Side-chain swaps in an antibody Fv against a HigA antitoxin

The binder covered two helical stretches of the HigA family addiction module antitoxin from Piscirickettsia salmonis, along with the loop before the later stretch and a loop near the N-terminus. All structures and changes in binding were computed, and none was measured.

Target sequence: MSRMHNPPHPGLLLAEMCDGIKEEQGLSRNAIAKHLKVTPGALSNVINGKASVTATMAIKLSKAFSVSAETWLRMQEAFDLWQAEKACKREKIEPLFKPSV

Starting design: VH: DVQLQESGPSLVKPSQTLSLTCSVTGDSIRNGFWSWIRKFPGNRLEYMGYVLSDRIKNYNPSLKSRISITRDTSKNQYYLDLNSVTTEDTATYYCANLLKYYWGQGTLVTVSA VL: DIVLTQSPATLSVTPGNSVSLSCRASQSVVSMLHWYQQKSHESPRLLIKFASTLESGIPSRFSGSGSGTDFTLSINSVETEDFGMYFCQQNLYKPYTFGGGTKLEIK

Co-folded model of the target and the binder:
């Protein structure tokens, strides 16, 4: 059970795409952030896994890149659930509704 | 509207390099993750890798020492090179984009002496 | 690598009956699990994306369910055009992986 590996933060995919844009077009991450209408800090925090991909960010990313907003959000969901499960592993929360017999 | 079409030889001898071309219409290969997938006899599918840019690529670790995926954005084509093939590399090869769900028609490549 | 185990390997059915195909992942892929149909001489055709979202143009007799590790593709009232191979695919973890497939054939 607990030997499952962490799902990747969507920031890893975003970093890869930003690196591709830099290689092909010469655009820095700051220039990409400007194109997305976000601060360079906001972009960097998502890339480094310090901030979540919000619904607003997912929409902006989907407009600029060939990755759907749903893909961004589902990757973030997977990461968040894994982190929360580990953080709550030792908490005992009993069901409020008893299963039928 | 988006079409992917594989082309290349149908027969390759062992120890040679298998080389295939994917021609893409209806979308730019500058946009997204352009992949090669193969289907072995017996219907097992294997993701081989993708190309995002000239330097940004992802290869299945099972193939890392043998595989190269490249592109030519002026022709809107991307390529597979698989070195040192054996009969175990006999498969139907597909170009695909697994994040946009695009697939080519597939091309059978047989590796035999 | 994430192993996707499909069962059964072959499923024989009389047209008009309903069937369910299973895909089990070796670890959670949440809902980043997609279903394809592939008939002989054709490219794979996307049926279901993100476990349960029916792709545009796919008949409503197809449906998907599940999340995490256990996924099901259901076909209500199988038609003769539905016979062929079905496989699941995950794109959360690299390398992306496919299930071993289920062959749906006429009984």
């Amino acid at each position: 059970m607990s030997r499952m590996h962490n799902p990747p933060h969507p920031g890893l995919l975003l970093a890869e795409m930003c690196d591709g844009i830099k290689e092909e077009q010469g655009l820095s991450r700051n220039a990409i952030a400007k194109h997305l209408k976000v601060t360079p800090g906001a972009l960097s925090n998502v890339i480094n896994g310090k901030a979540s991909v919000t619904a607003t960010m997912a929409i902006k990313l989907s407009k600029a890149f060939s990755v759907s907003a749903e893909t961004w959000l589902r990757m973030q969901e997977a990461f968040d659930l894994w982190q929360a499960e580990k953080a709550c592993k030792r908490e005992k929360i009993e069901p409020l509704f008893k299963p039928s017999v | 509207d988006v079409q992917l079409q594989e082309s290349g030889p149908s027969l390759v001898k062992p120890s040679q390099t298998l080389s295939l071309t994917c021609s893409v219409t209806g979308d730019s290969i500058r946009n997204g993750f352009w992949s090669w997938i193969r289907k072995f006899p017996g219907n097992r599918l294997e993701y081989m890798g993708y190309v995002l840019s000239d330097r940004i690529k992802n290869y299945n670790p099972s193939l890392k020492s043998r595989i190269s995926i490249t592109r030519d954005t002026s022709k809107n084509q991307y390529y597979l090179d698989l070195n040192s093939v054996t009969t175990e590399d006999t498969a139907t090869y597909y170009c695909a984009n697994l994040l946009k769900y695009y697939w080519g028609q597939g091309t059978l490549v047989t590796v035999s002496a | 690598d994430i192993v996707l185990t499909q069962s059964p390997a072959t499923l024989s059915v009389t047209p008009g009956n309903s069937v369910s195909l299973s895909c089990r992942a070796s670890q959670s892929v949440v809902s980043m699990l997609h279903w394809y149909q592939q008939k002989s001489h054709e490219s794979p055709r996307l049926l279901i994306k993100f476990a349960s979202t029916l792709e545009s143009g796919i008949p409503s007799r197809f449906s998907g369910s599940g999340s995490g590790t256990d996924f099901t593709l259901s076909i209500n009232s199988v038609e003769t055009e539905d016979f062929g191979m079905y496989f699941c695919q995950q794109n959360l973890y690299k390398p992306y992986t496919f299930g071993g497939g289920t062959k749906l054939e006429i009984k």

Numbering runs sequentially along each chain. Binder residues are marked VH or VL, and unmarked residues belong to the target. Each design was built on the running best and compared with it.

VH I56->V/VL Y93->F was predicted to improve binding. In CDR-H2, the smaller valine still rested against E16 and D19. In CDR-L3, tyrosine had hydrogen-bonded to the H5 backbone and lain along N6, P7 and P8, whereas phenylalanine lay along H5, N6 and P7. VL D1 and VL I2 also gained contact with H5, which may have offset the lost bond. The comparison could not separate the swaps, and both were carried forward.

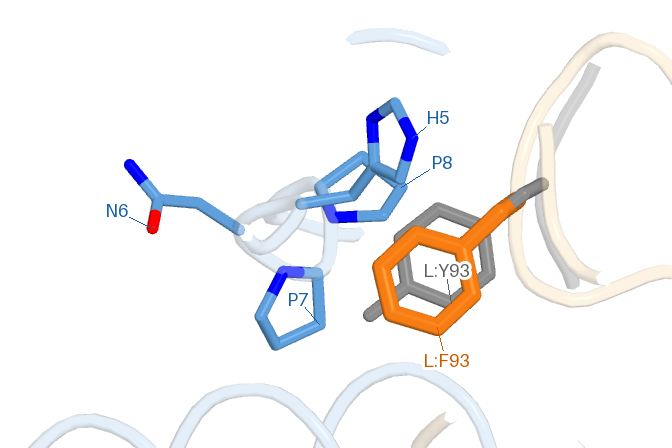
VL Y93->F beside H5, N6, P7 and P8, with the old side chain gray, the new one orange and target residues blue. Here and below, any dashes link polar atoms that lie close in one sampled model; the description keeps to bonds found in a majority of the models.

With VH L52->Y in place, the binder was predicted to fall far below the running best. This CDR-H2 leucine had nestled against E16 and M17. The tyrosine design could not be placed reliably on the target, so its contacts were unknown, although a bulky, rigid ring may have been hard to accommodate against the helix.

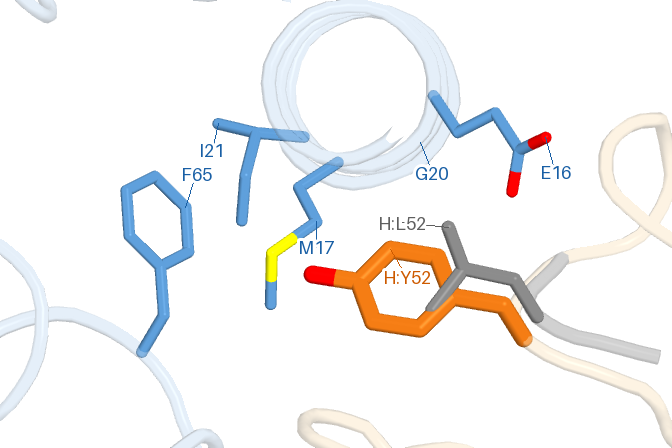
VH L52->Y near E16, M17, G20 and I21.

The binder bearing VH F33->I/VH L52->F was expected to hold the target less well than the running best. In CDR-H1, VH F33 had spanned the hydrophobic L13, M17 and V67, while isoleucine only grazed L13. The ring at VH 52 met M17 and G20 but left E16, and VH D54 lost a backbone hydrogen bond to E23. Either swap could have been responsible.

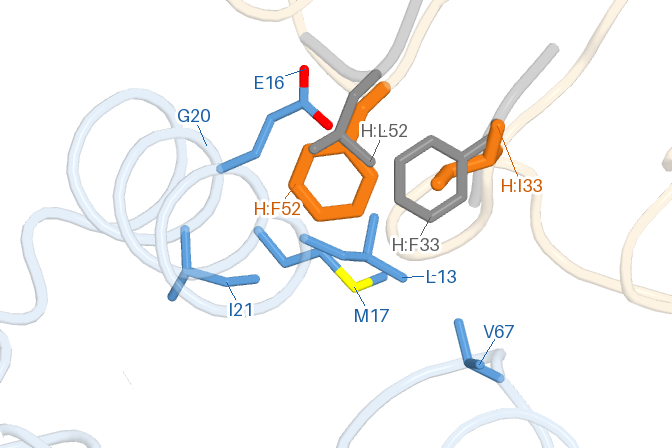
VH F33->I/VH L52->F with L13, E16, M17, G20 and V67.

For VL F50->Y, the prediction was weaker binding. This CDR-L2 phenylalanine had covered E70, T71 and R74. Tyrosine added hydrogen bonds to S68 and T71 but no longer packed against T71, while VH F33 lost V67 and VL I2 lost H5. The new bonds apparently did not repay the lost packing and the cost of drawing a hydroxyl out of water.

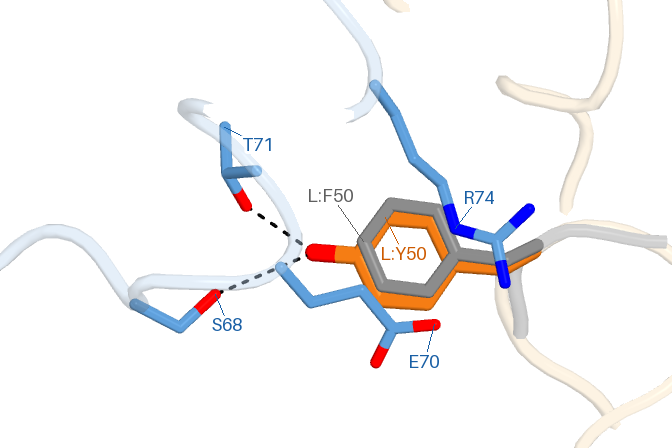
VL F50->Y with S68, E70, T71 and R74.

With VH R55->M in place, the modelled binder underperformed the running best by a wide margin. The CDR-H2 arginine had lain against E23 and shared a backbone hydrogen bond with it. No dependable binding position emerged for the methionine design. Losing a positive charge probably mattered, since the acidic VH D54 sat close to the equally acidic E23.

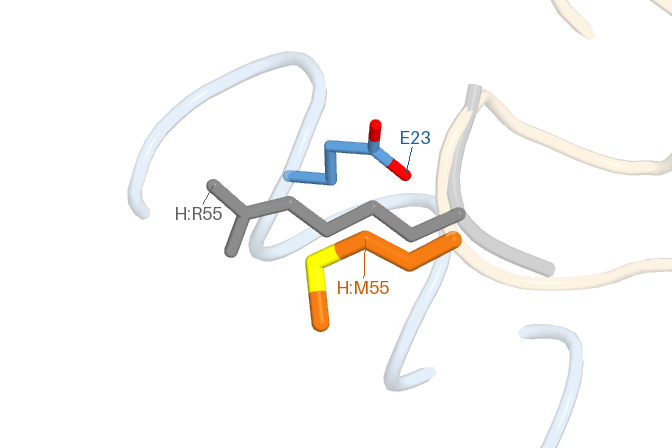
VH R55->M near E23, with the variant laid onto the earlier design's pose.

The binder bearing VH K100->Q was predicted to bind about as well as the running best. In CDR-H3, lysine had only brushed S66. Glutamine made fuller contact there, while VL I2 lost H5. The lysine's charge seemed to contribute little, and the swap was not kept.

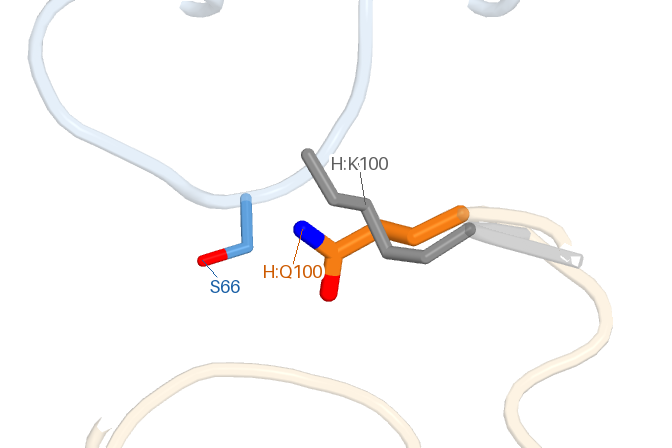
VH K100->Q beside S66.

VH L99->F gave a predicted gain in binding. This CDR-H3 leucine had made only glancing contact with V67 and T71, whereas phenylalanine settled against T71. The larger hydrophobic side chain probably filled space that leucine had left open. This design became the running best.

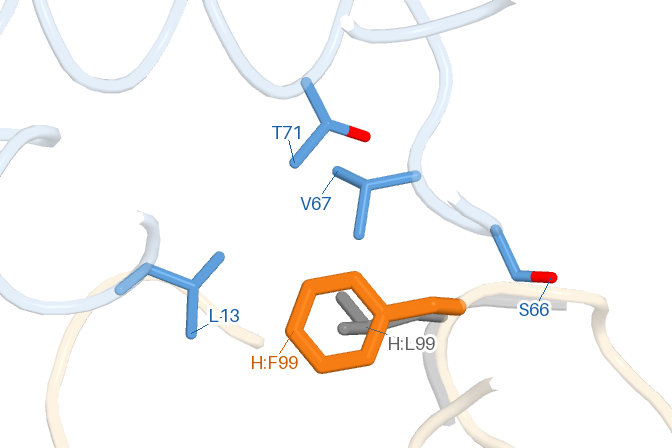
VH L99->F with L13, S66, V67 and T71.

With VH G32->Q in place, the binder was predicted to outperform the running best. Glycine, which has no side chain, had scarcely reached S66 from CDR-H1. Glutamine lay against that residue, and the neighbouring VH N31 gained contact with I21. The benefit may have come from both the added surface and a better-seated loop. The swap was carried forward.

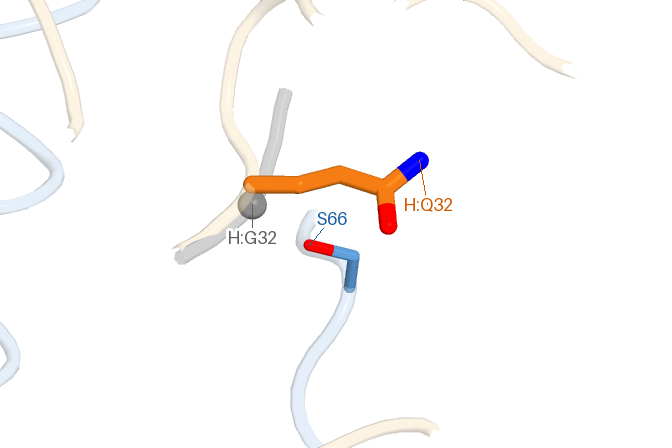
VH G32->Q beside S66.

The binder bearing VL F50->P was expected to bind more weakly than the running best. Where phenylalanine had covered E70, T71 and R74, proline merely skimmed R74. VL S31 also lost its hydrogen bond to R74, VL M32 lost T71 and VL L92 lost M75. A short side chain with a constrained backbone seemed to loosen the surrounding VL interface.

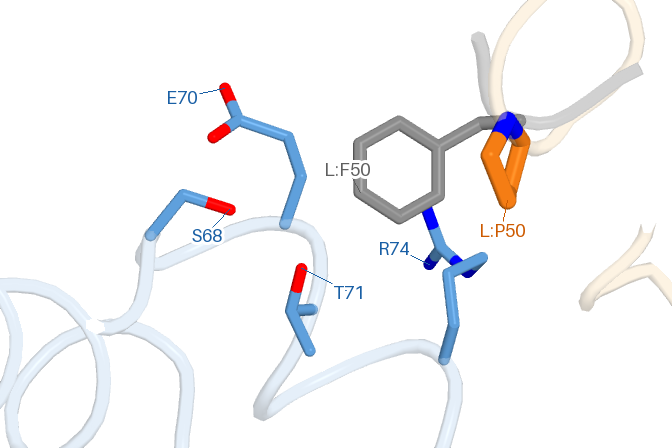
VL F50->P with S68, E70, T71 and R74.

For VL F50->K, the computed outcome was poorer binding. Lysine kept contact with E70 and T71 but exchanged packing against R74 for a backbone hydrogen bond, and VH F99 gained L13. A flexible, positively charged chain near R74 was probably a poor substitute for a flat, nonpolar ring.

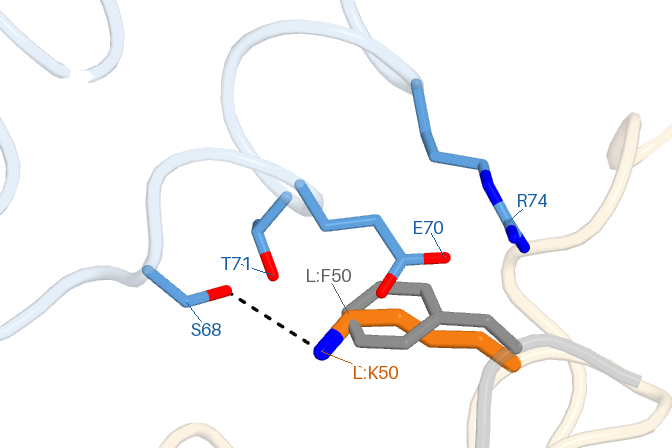
VL F50->K with S68, E70, T71 and R74.

With VH R30->Y/VL L92->S in place, the binder was predicted to trail the running best. Tyrosine in CDR-H1 rested on E24, as arginine had. In CDR-L3, leucine had lain against M75 and A78, but the small, polar serine made only faint contact with P7, P8 and A78. VL D1 lost its bond to H5 and VL M32 lost T71, although VH F99 reached L13 and VL V30 reached L81. The contacts pointed toward the serine, without isolating it.

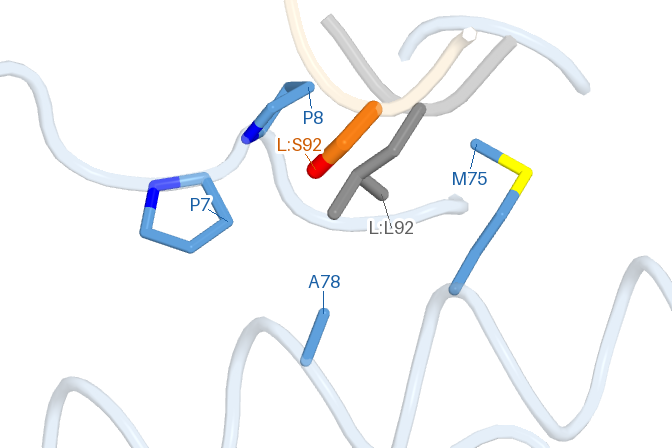
VL L92->S with P7, P8, M75 and A78.

The binder bearing VH F99->L/VL F50->N was modelled as binding less tightly than the running best. VH F99 had by then engaged both V67 and T71, whereas the restored leucine only brushed V67. Asparagine hydrogen-bonded to E70 and lay against it, but left T71 and R74. VH F33 lost V67 as well. Both swaps removed a ring from around T71, and their shares of the loss could not be separated.

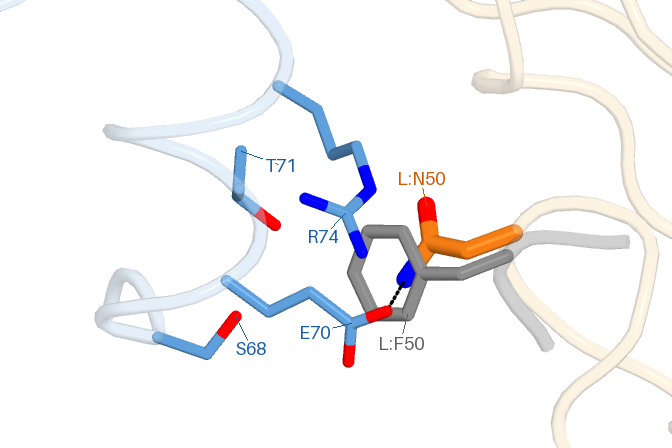
VL F50->N with S68, E70, T71 and R74.

VH N31->S made little difference to predicted binding. Both residues formed a backbone hydrogen bond with S66. Serine gave up asparagine's contact with I21 and hydrogen-bonded to E24 instead, apparently an even trade. Asparagine was retained.

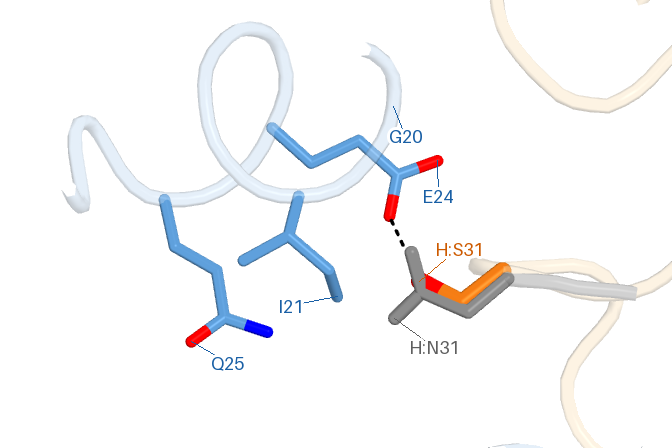
VH N31->S with G20, I21, E24 and Q25.

With VH V56->I in place, the binder roughly matched the running best in the prediction. Both branched side chains rested against E16 and D19, and valine stayed. Because this reversal cost nothing evident, VL Y93->F was the likelier source of the first design's gain, although the background had since changed.

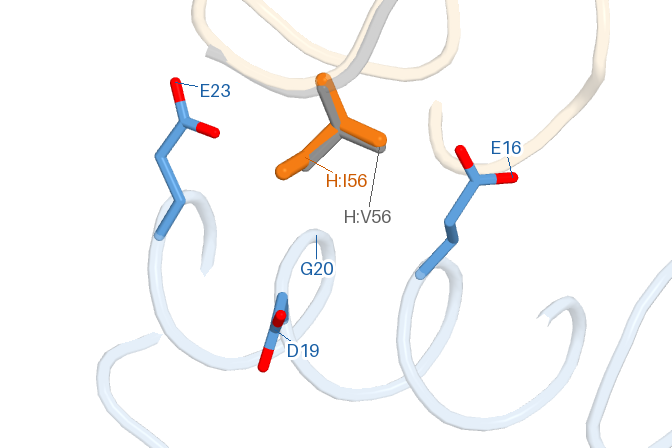
VH V56->I with E16, D19, G20 and E23.

The binder bearing VL S31->A was expected to hold the target about as well as the running best. In CDR-L1, serine's hydrogen bond to R74 gave way to a nonpolar contact with the same residue. The bond therefore seemed dispensable, but the swap was not adopted.

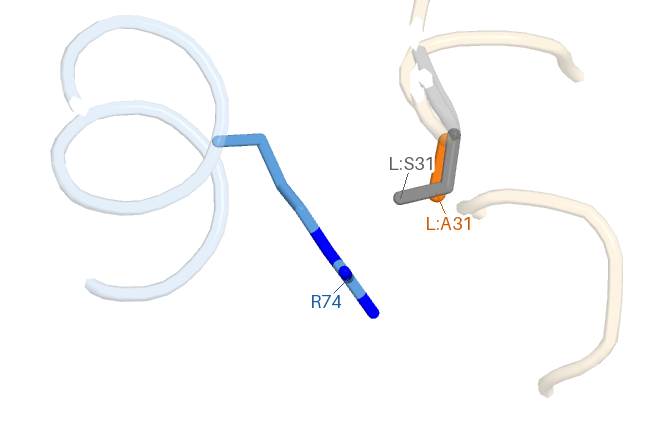
VL S31->A beside R74.

For VH R30->Y/VL S31->Q, the prediction was essentially unchanged binding. Tyrosine again took over arginine's contact with E24, and glutamine lay against R74 in place of serine's hydrogen bond. Neither was kept. Unless the effects cancelled, VH R30->Y was tolerated, which further implicated VL L92->S in the earlier loss.

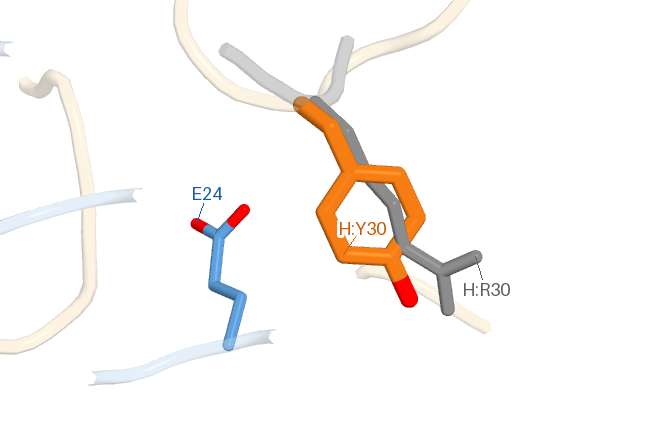
VH R30->Y beside E24.

The best design overall carried VH G32->Q/VH I56->V/VH L99->F/VL Y93->F. It was predicted to bind far better than the starting design, and its interface was modelled with confidence.

Final design: VH: DVQLQESGPSLVKPSQTLSLTCSVTGDSIRNQFWSWIRKFPGNRLEYMGYVLSDRVKNYNPSLKSRISITRDTSKNQYYLDLNSVTTEDTATYYCANLFKYYWGQGTLVTVSA VL: DIVLTQSPATLSVTPGNSVSLSCRASQSVVSMLHWYQQKSHESPRLLIKFASTLESGIPSRFSGSGSGTDFTLSINSVETEDFGMYFCQQNLFKPYTFGGGTKLEIK

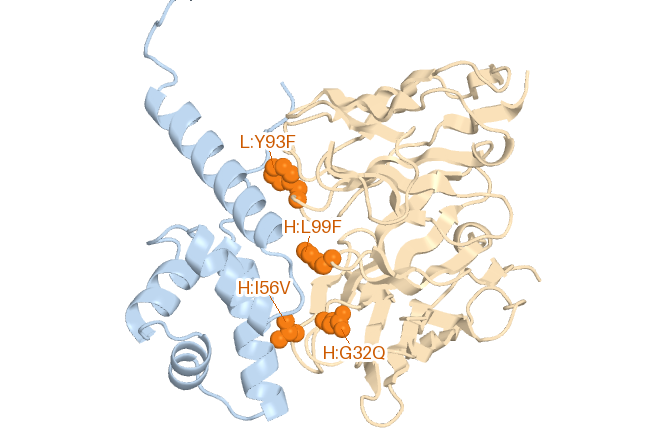
The final complex, with the target pale blue, the binder pale orange and the side chains that differ from the start shown as orange spheres.

Against this target, the predictions favored close nonpolar packing, with phenylalanine at VH 99 against V67 and T71 and at VL 50 across E70, T71 and R74. They also favored glutamine over glycine at VH 32, beside S66, and leucine at VH 52, against E16 and M17. Evidence from paired swaps, which was less direct, supported VH F33 over L13, M17 and V67, VL L92 against M75 and A78, and VL F93 along H5, N6 and P7.

On the acidic helix, the predictions favored keeping VH R55 beside E23. Salt bridges from VH R71 to E24 and from VL K94 to E16 appeared in both the starting and final models but were never tested. VH 30, 31, 56 and 100 and VL 31 appeared to tolerate the alternatives tried. The predictions argued against aromatic rings at VH 52, methionine at VH 55, smaller side chains at the hydrophobic contacts of VH 33, VH 99 and VL 92, and every replacement tried for VL F50, even those that added hydrogen bonds.